# Side-chain changes in a minibinder against the UPF0102 protein DEV87_07050

The target is DEV87_07050, a UPF0102 protein from Bacillota. Its site centres on a helix bearing both arginines and nonpolar residues, flanked by loops and the C-terminus.

Target sequence: MQFAQKNFYKKLLGRIGENAAVKELKKQGYKILERNYKTRTGEIDVIASDNGVIAFIEVKTRTSDACGVPAEAITAEKRRKYGLTATAYLVKNKLTEAECRFDAVEVENGQINIIKDAFTL

Starting binder, 67 residues: SLLTQREARHIIRLLANVFVAQKSEGGRQEVVDFIRETFFNGGITIDEKTLIQKLRDAAEEQRLENQ

Structure prediction before any mutation:
């Protein structure tokens, strides 16, 4: 019971953070196209248009700068999963000529920080 | 209408960047498998074999530059 209750609260907090991120993205002029896009290759939290550029957006809780993981190994796999999933979206929606970008939104204690071009694929 | 490699250039560039960033053949094979699954069904007319070979050549070129 306690583990299931903890998992429920974690999902609820993630949903609240994502909703807050979407609200701020709209305020900054993004047009939301899709949320929680999932394929065989991975998932993308938010897909939006920013002045005609398709932004693939990861929403994450801001933590200490000690992200600790071997950046190259995880980055290569994460780049593959994110890049392939983004490509699947573009192909499915016939956005093959669209320019795209990979953004992040950091959410911490109600503060929201949109990071354009958070990484380059 | 059918899309050529030029008309899908942003997607091709994105895939090339993903492919050359892989440090294992397993990761590269997943990109290859994705291309085969996705491009034909997505209405993109591309010579897949030629594209895949170009991606592998680019990855080898990057590896040699890092020696």
């Amino acid at each position: 019971m306690q583990f299931a209750q903890k998992n429920f609260y974690k999902k609820l907090l993630g949903r609240i953070g994502e909703n807050a991120a979407v609200k701020e993205l709209k305020k900054q002029g993004y047009k939301i196209l899709e949320r929680n896009y999932k394929t065989r290759t991975g998932e993308i939290d938010v897909i939006a248009s920013d002045n005609g550029v398709i932004a693939f957006i990861e929403v994450k809780t801001r933590t200490s700068d000690a992200c600790g993981v071997p950046a190259e190994a995880i980055t290569a796999e994460k780049r593959r999963k994110y890049g392939l999933t983004a490509t699947a979206y573009l192909v499915k929606n016939k956005l093959t000529e669209a320019e795209c970008r990979f953004d992040a939104v950091e959410v911490e204690n109600g503060q929201i920080n949109i990071i354009k071009d958070a990484f380059t694929l | 209408s059918l899309l050529t490699q030029r008309e899908a250039r942003h997607i091709i560039r994105l895939l090339a960047n993903v492919f050359v960033a892989q440090k294992s053949e397993g990761g590269r094979q997943e990109v290859v498998d994705f291309i085969r699954e996705t491009f034909f069904n997505g209405g993109i007319t591309i010579d897949e074999k030629t594209l895949i070979q170009k991606l592998r050549d680019a990855a080898e070129e990057q590896r040699l530059e890092n020696q």

All structures and binding effects here are computed, and no binder has been made or assayed. Each trial modifies the baseline, meaning the best design so far.

## Trial 1: R to K at position 6, H to F at position 10, G to D at position 27

Binder R6 has no stable contact, H10 rests on target A98 and E99, and binder G27 grazes target R80. In predicted binding, these changes are a large improvement, and all enter the baseline.

K6 meets target E97, F10 lies against target L90 and T96, and D27 forms a salt bridge with target R80. Nonpolar packing and charge pairing may both help, but their contributions cannot be separated.

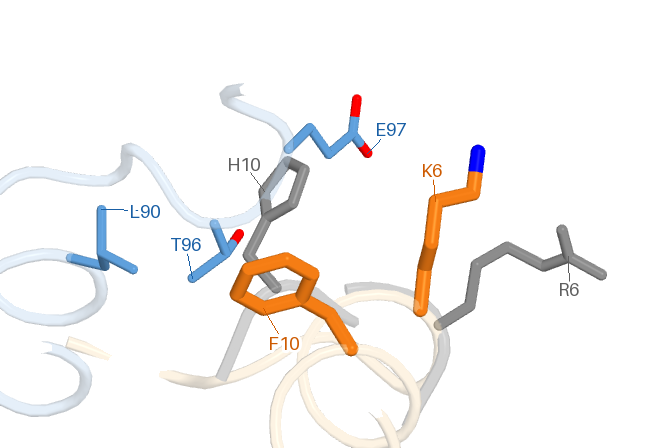
H to F at position 10 and R to K at position 6 near target L90, T96 and E97, with old side chains gray (overlaid on the new pose), new ones orange and target residues blue. Throughout, dashed lines are the polar contacts of just the one model drawn; some don't hold up in repeat predictions, and the text doesn't count them.

## Trial 2: V to L at position 31

Binder V31, in the second helix, touches target R80. Against the baseline, leucine is at a large predicted disadvantage and is dropped.

L31 adds target L84, but binder Q22 loses its hydrogen bond to the target A76 backbone, and both Q22 and binder D27 lose packing against R80. The longer side chain may displace its neighbours.

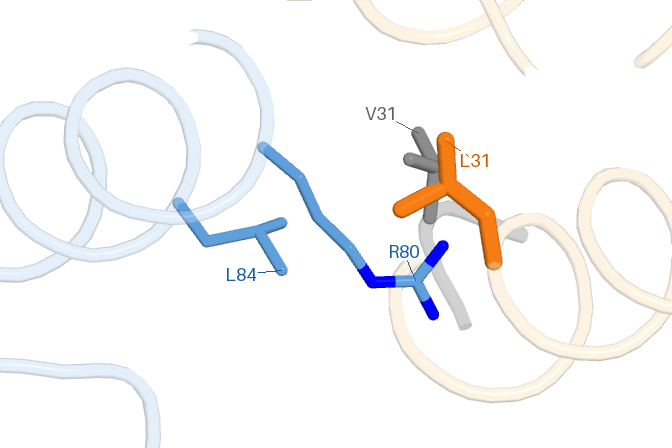
V to L at position 31, with target R80 and L84.

## Trial 3: K to Y at position 6, E to Y at position 7, V to W at position 18

Along the binder's first helix, K6 touches target E97, E7 meets target K94 and T96, and V18 sits among target R79, R80 and L121. Once the aromatics are introduced, the modelled interaction weakens sharply, so the baseline stands.

No reliable bound arrangement emerges. Crowding at position 18 and loss of the E7 salt bridge to K94 are both possible causes.

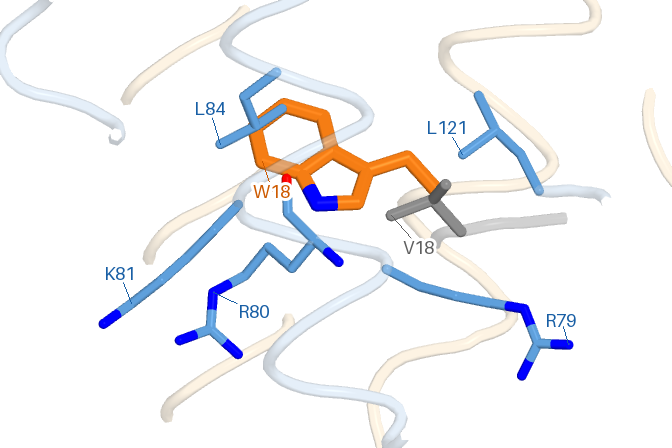
V to W at position 18, overlaid on the earlier pose, with target R79, R80, L84 and L121.

## Trial 4: L to Q at position 15, T to E at position 38

Binder L15 covers target G83, L84 and T87, while binder T38 brushes target V91. The takeaway for this pair is that predicted binding deteriorates greatly, and neither change is kept.

The variant's placement is uncertain. An amide or a charge probably suits this largely nonpolar face poorly, since burial strips such groups of water.

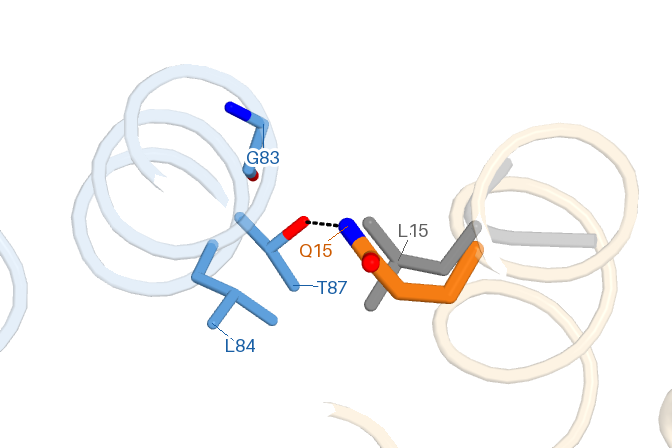
L to Q at position 15, with target G83, L84 and T87.

## Trial 5: Q to E at position 5, A to E at position 21

Binder Q5 has no lasting contact, and A21 only skims target A76. For computed binding, the glutamates are an improvement, and both join the baseline.

E21 packs against target A76 and R79 and forms a salt bridge with the arginine, while E5 remains unengaged. The new charge pair is a plausible explanation, although neither change is tried alone.

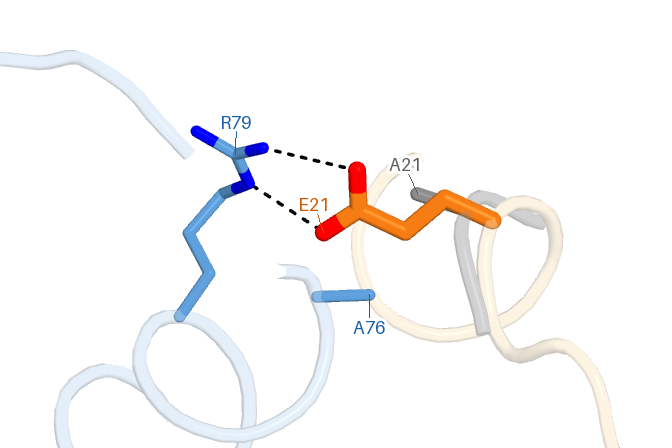
A to E at position 21, with target A76 and R79.

## Trial 6: K to R at position 6, F to H at position 10, D to G at position 27

These changes restore starting residues where binder K6 pairs with target E97, F10 covers target L90 and T96, and D27 pairs with target R80. The predicted advantage goes to the baseline by a wide margin.

The variant has no dependable pose. The result agrees with trial 1, again without showing which position matters most.

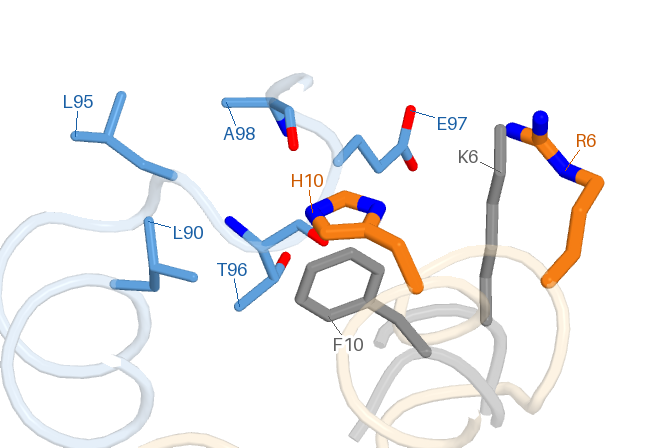
F to H at position 10 and K to R at position 6, with target L90, T96, E97 and A98.

## Trial 7: E to Q at position 7

Binder E7 forms a salt bridge with target K94 and a hydrogen bond with target T96. With glutamine in place, the predicted interaction weakens, and E7 stays.

Q7 only grazes T96. Because glutamine is similar in size but neutral, the missing charge probably accounts for the loss.

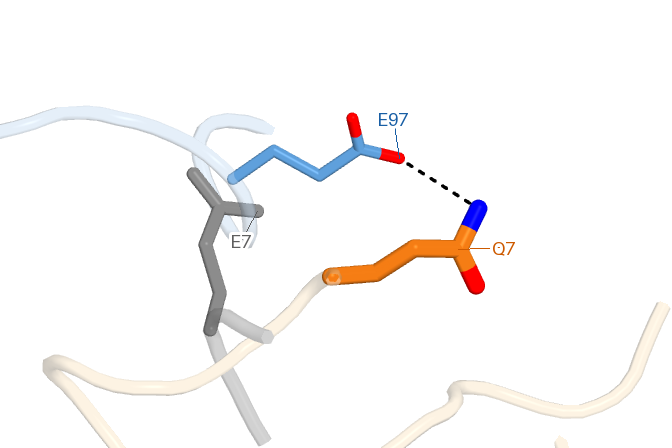
E to Q at position 7 near target E97, with the old binder overlaid on the new pose.

## Trial 8: K to Y at position 6, Q to V at position 22

Binder K6 pairs with target E97, and Q22, in a binder loop, hydrogen-bonds to target R80 and the A76 backbone. The upshot is that expected binding deteriorates severely, and the pair is discarded.

Y6 and V22 still touch E97 and R80 respectively, but the polar bonds disappear, as does the bridge from binder E7 to target K94. Packing alone seems a poor substitute.

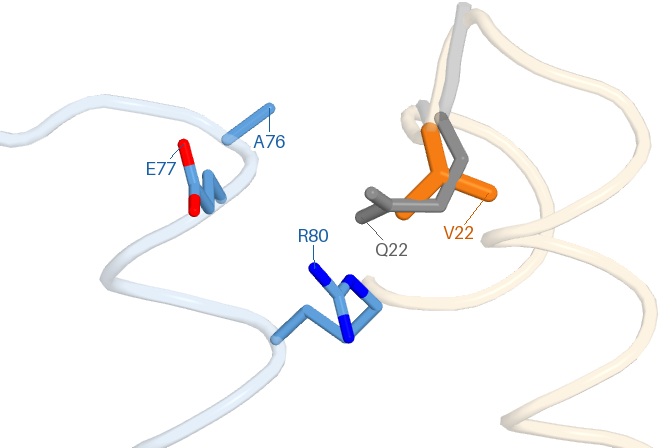
Q to V at position 22, with target A76, E77 and R80.

## Trial 9: F to Y at position 34

Binder F34, in the second helix, nestles among target T41, L84, T87 and A88. In predicted binding, tyrosine is a large step backward, so F34 remains.

Y34 keeps T41 and L84 but trades T87 and A88 for target R40. Its hydroxyl may be costly to bury, drawing the ring out of place.

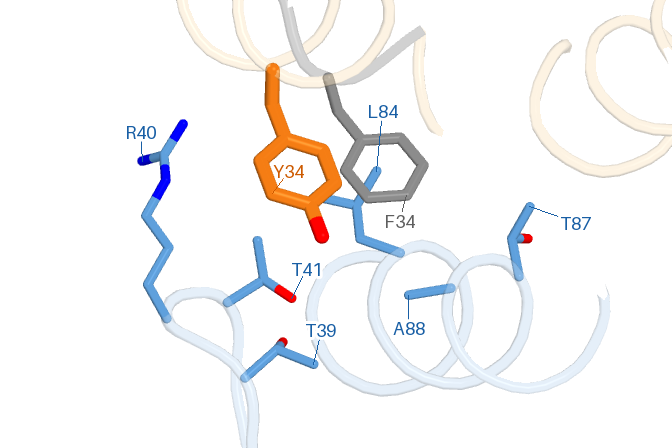
F to Y at position 34, with target R40, T41, L84, T87 and A88.

## Trial 10: V to D at position 18

Binder V18 lies against target R80 and L121. Compared with aspartate, the baseline holds a large computed advantage.

No credible pose is found. Despite the nearby arginines, this position probably needs nonpolar contact with their carbon stems and with L121.

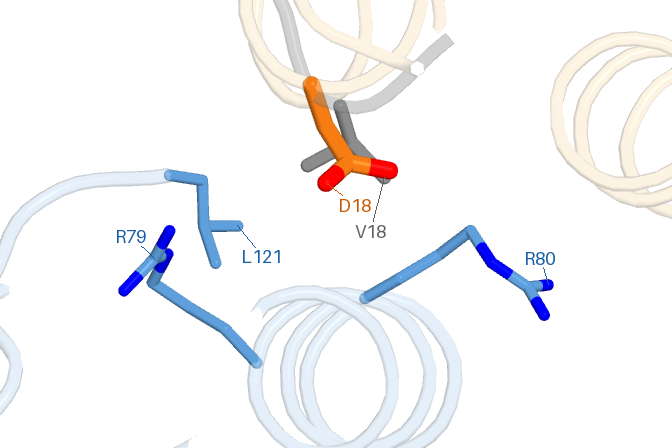
V to D at position 18, with target R79, R80 and L121.

## Trial 11: V to W at position 31, E to Q at position 37

Binder V31 touches target R80, and binder E37 forms a salt bridge with target R40. Once both are changed, the modelled interaction weakens greatly, and the baseline is retained.

The variant cannot be placed reliably. Excess bulk at position 31 would fit the leucine result, though neutralizing E37 may also contribute.

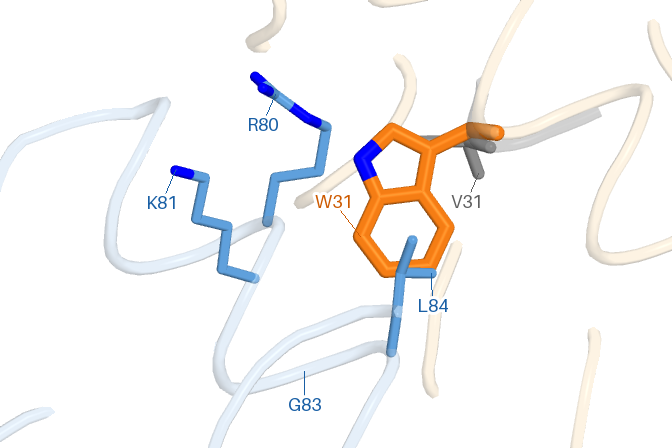
V to W at position 31, overlaid on the earlier pose, with target R80, K81, G83 and L84.

## Trial 12: E to P at position 7, Q to G at position 22

Binder E7 engages target K94 and T96, while binder Q22 engages target A76 and R80. The result is that predicted binding deteriorates markedly, and neither change survives.

The binder shifts: P7 touches target E97, G22 has no stable partner, and binder F10 leaves T96 for target F56, C100 and F102. Losing polar bonds at both ends of the site may permit this slide, and proline may also strain the helix.

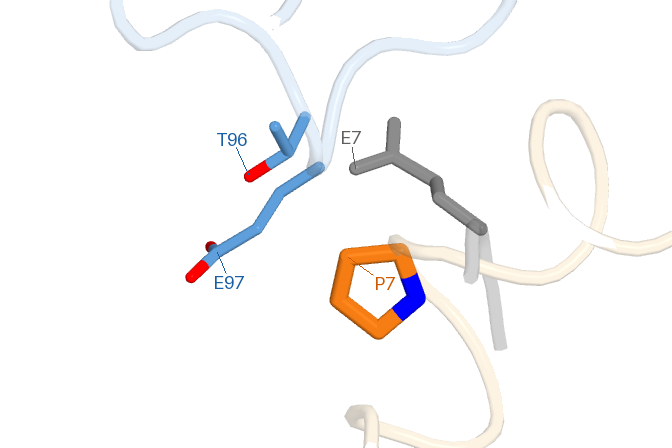
E to P at position 7 near target T96 and E97, with the old binder overlaid on the new pose.

## Trial 13: F to H at position 34

Binder F34 spans target T41, L84, T87 and A88. For modelled binding, histidine is a step backward and is not adopted.

H34 reaches only T41 and L84. As with tyrosine, a more polar ring appears less suited to the surface around T87 and A88.

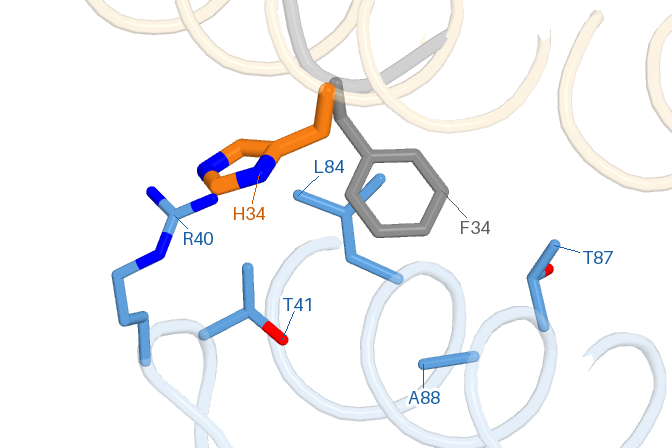
F to H at position 34, with target T41, L84, T87 and A88.

## Trial 14: F to R at position 10

Binder F10 rests on target L90 and T96. The predicted advantage goes to the arginine variant, which becomes the baseline.

R10 still packs against T96 and now hydrogen-bonds to the backbone of target T96, E97 and A98. Its guanidinium group suits backbone carbonyls, and these bonds apparently outweigh the loss of binder E7's polar bonds to target K94 and T96.

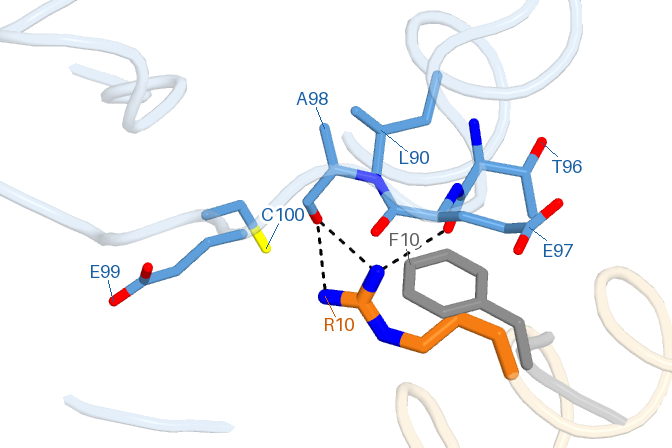
F to R at position 10, with target L90, T96, E97 and A98.

## Trial 15: V to E at position 18

Binder V18 contacts target R79, R80 and L121. Once glutamate is introduced, the computed interaction weakens drastically, and valine stays.

The bound geometry is unresolved. The longer acid fares poorly just as aspartate does, suggesting that the difficulty lies in burying a charge.

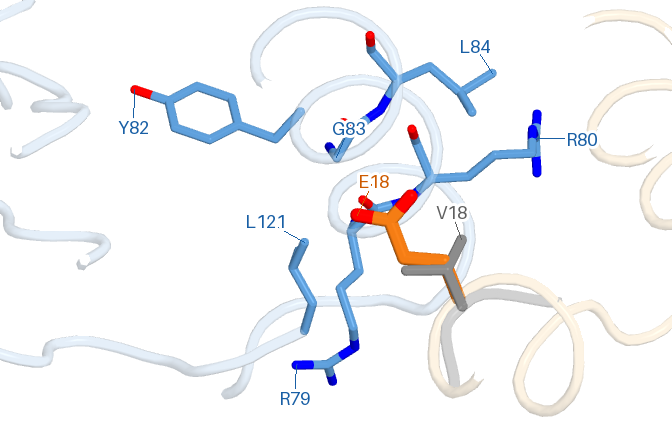
V to E at position 18, overlaid on the earlier pose, with target R79, R80, G83 and L121.

## Trial 16: E to D at position 21, D to F at position 27

Binder E21 touches target A76 and pairs with target R79, while binder D27 pairs with target R80. The takeaway is that expected binding deteriorates steeply, leaving the baseline in place.

D21 keeps its salt bridge but loses its packing, whereas F27 keeps packing but loses the bridge. Shorter reach at position 21, bulk at position 27, or both may be responsible.

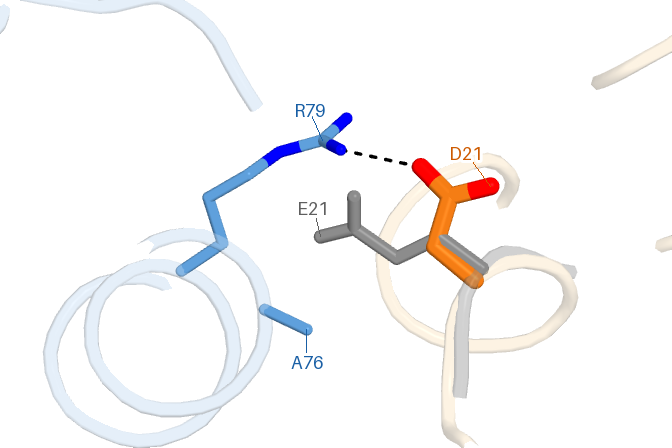
E to D at position 21, with target A76 and R79.

## Trial 17: S to N at position 1, F to Y at position 19

The binder's terminal S1 hydrogen-bonds to target K94, and binder F19 has no persistent target contact. In predicted binding, the pair is neither a clear gain nor a loss, and is not carried forward.

N1 rests against K94, and Y19 stays unengaged. Both positions seem peripheral.

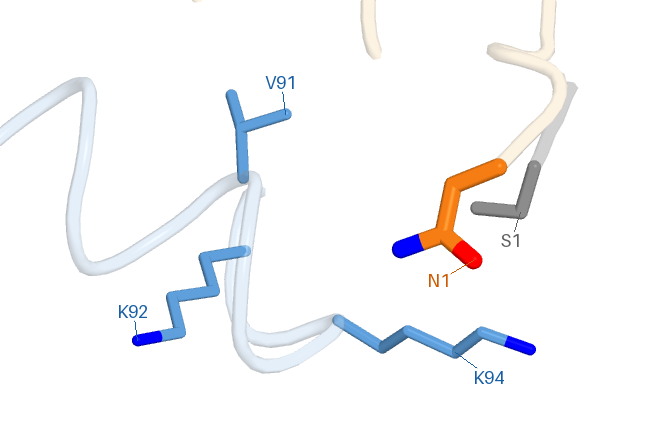
S to N at position 1, with target V91, K92 and K94.

## Trial 18: D to A at position 27, R to K at position 28

Binder D27 forms a salt bridge with target R80, while binder R28 lacks a steady partner. The predicted comparison is essentially a tie, so the baseline is kept.

A27 touches R80 without the bridge, and K28 remains free. That bridge appears dispensable, perhaps because binder E30 also pairs with R80.

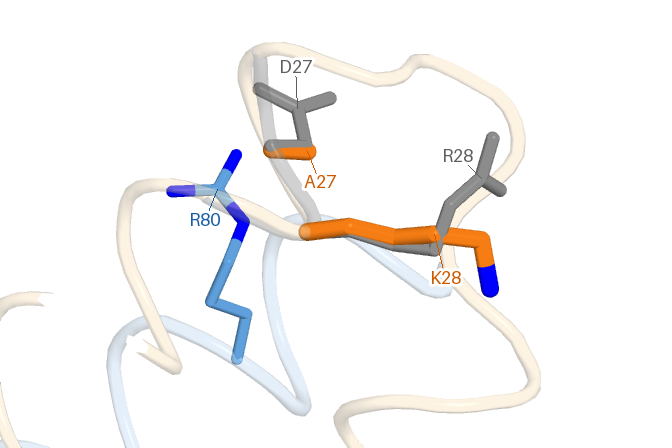
D to A at position 27 and R to K at position 28, with target R80.

## The final design

The best design carries K6 and D27 from trial 1, E5 and E21 from trial 5, and R10 from trial 14. It is predicted to bind far better than the starting binder, with a confidently modelled interface.

Final sequence: SLLTEKEARRIIRLLANVFVEQKSEGDRQEVVDFIRETFFNGGITIDEKTLIQKLRDAAEEQRLENQ

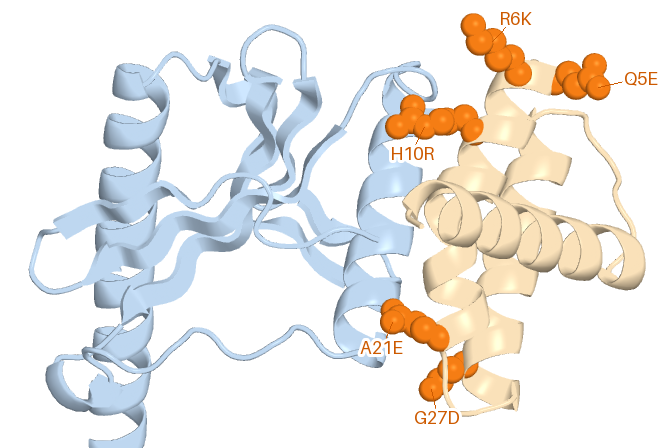
The final complex, with the target pale blue, the binder pale orange and side chains that differ from the start as orange spheres.

## What this target wants from a binder

The predictions favor a nonpolar centre, with binder I11, L15 and F34 covering the target helix between G83 and V91. Phenylalanine is preferred to more polar rings at position 34, and compact valines suit positions 18 and 31 beside target R80.

Around this centre, they favor polar side chains: arginine at binder position 10 for the target backbone from T96 to A98, glutamine at 22 for target A76 and R80, glutamate at 21 for target R79, and lysine at 6 for target E97. Of these, only arginine is supported by an isolated change. Glutamate outperforms glutamine at position 7, at least alongside binder F10, while positions 1, 19, 27 and 28 tolerate some substitution.

The predictions argue against acids at position 18, extra bulk at 31 and polar rings at 34. Less directly, they also disfavor a polar residue at 15 and the removal of hydrogen bonding at 22.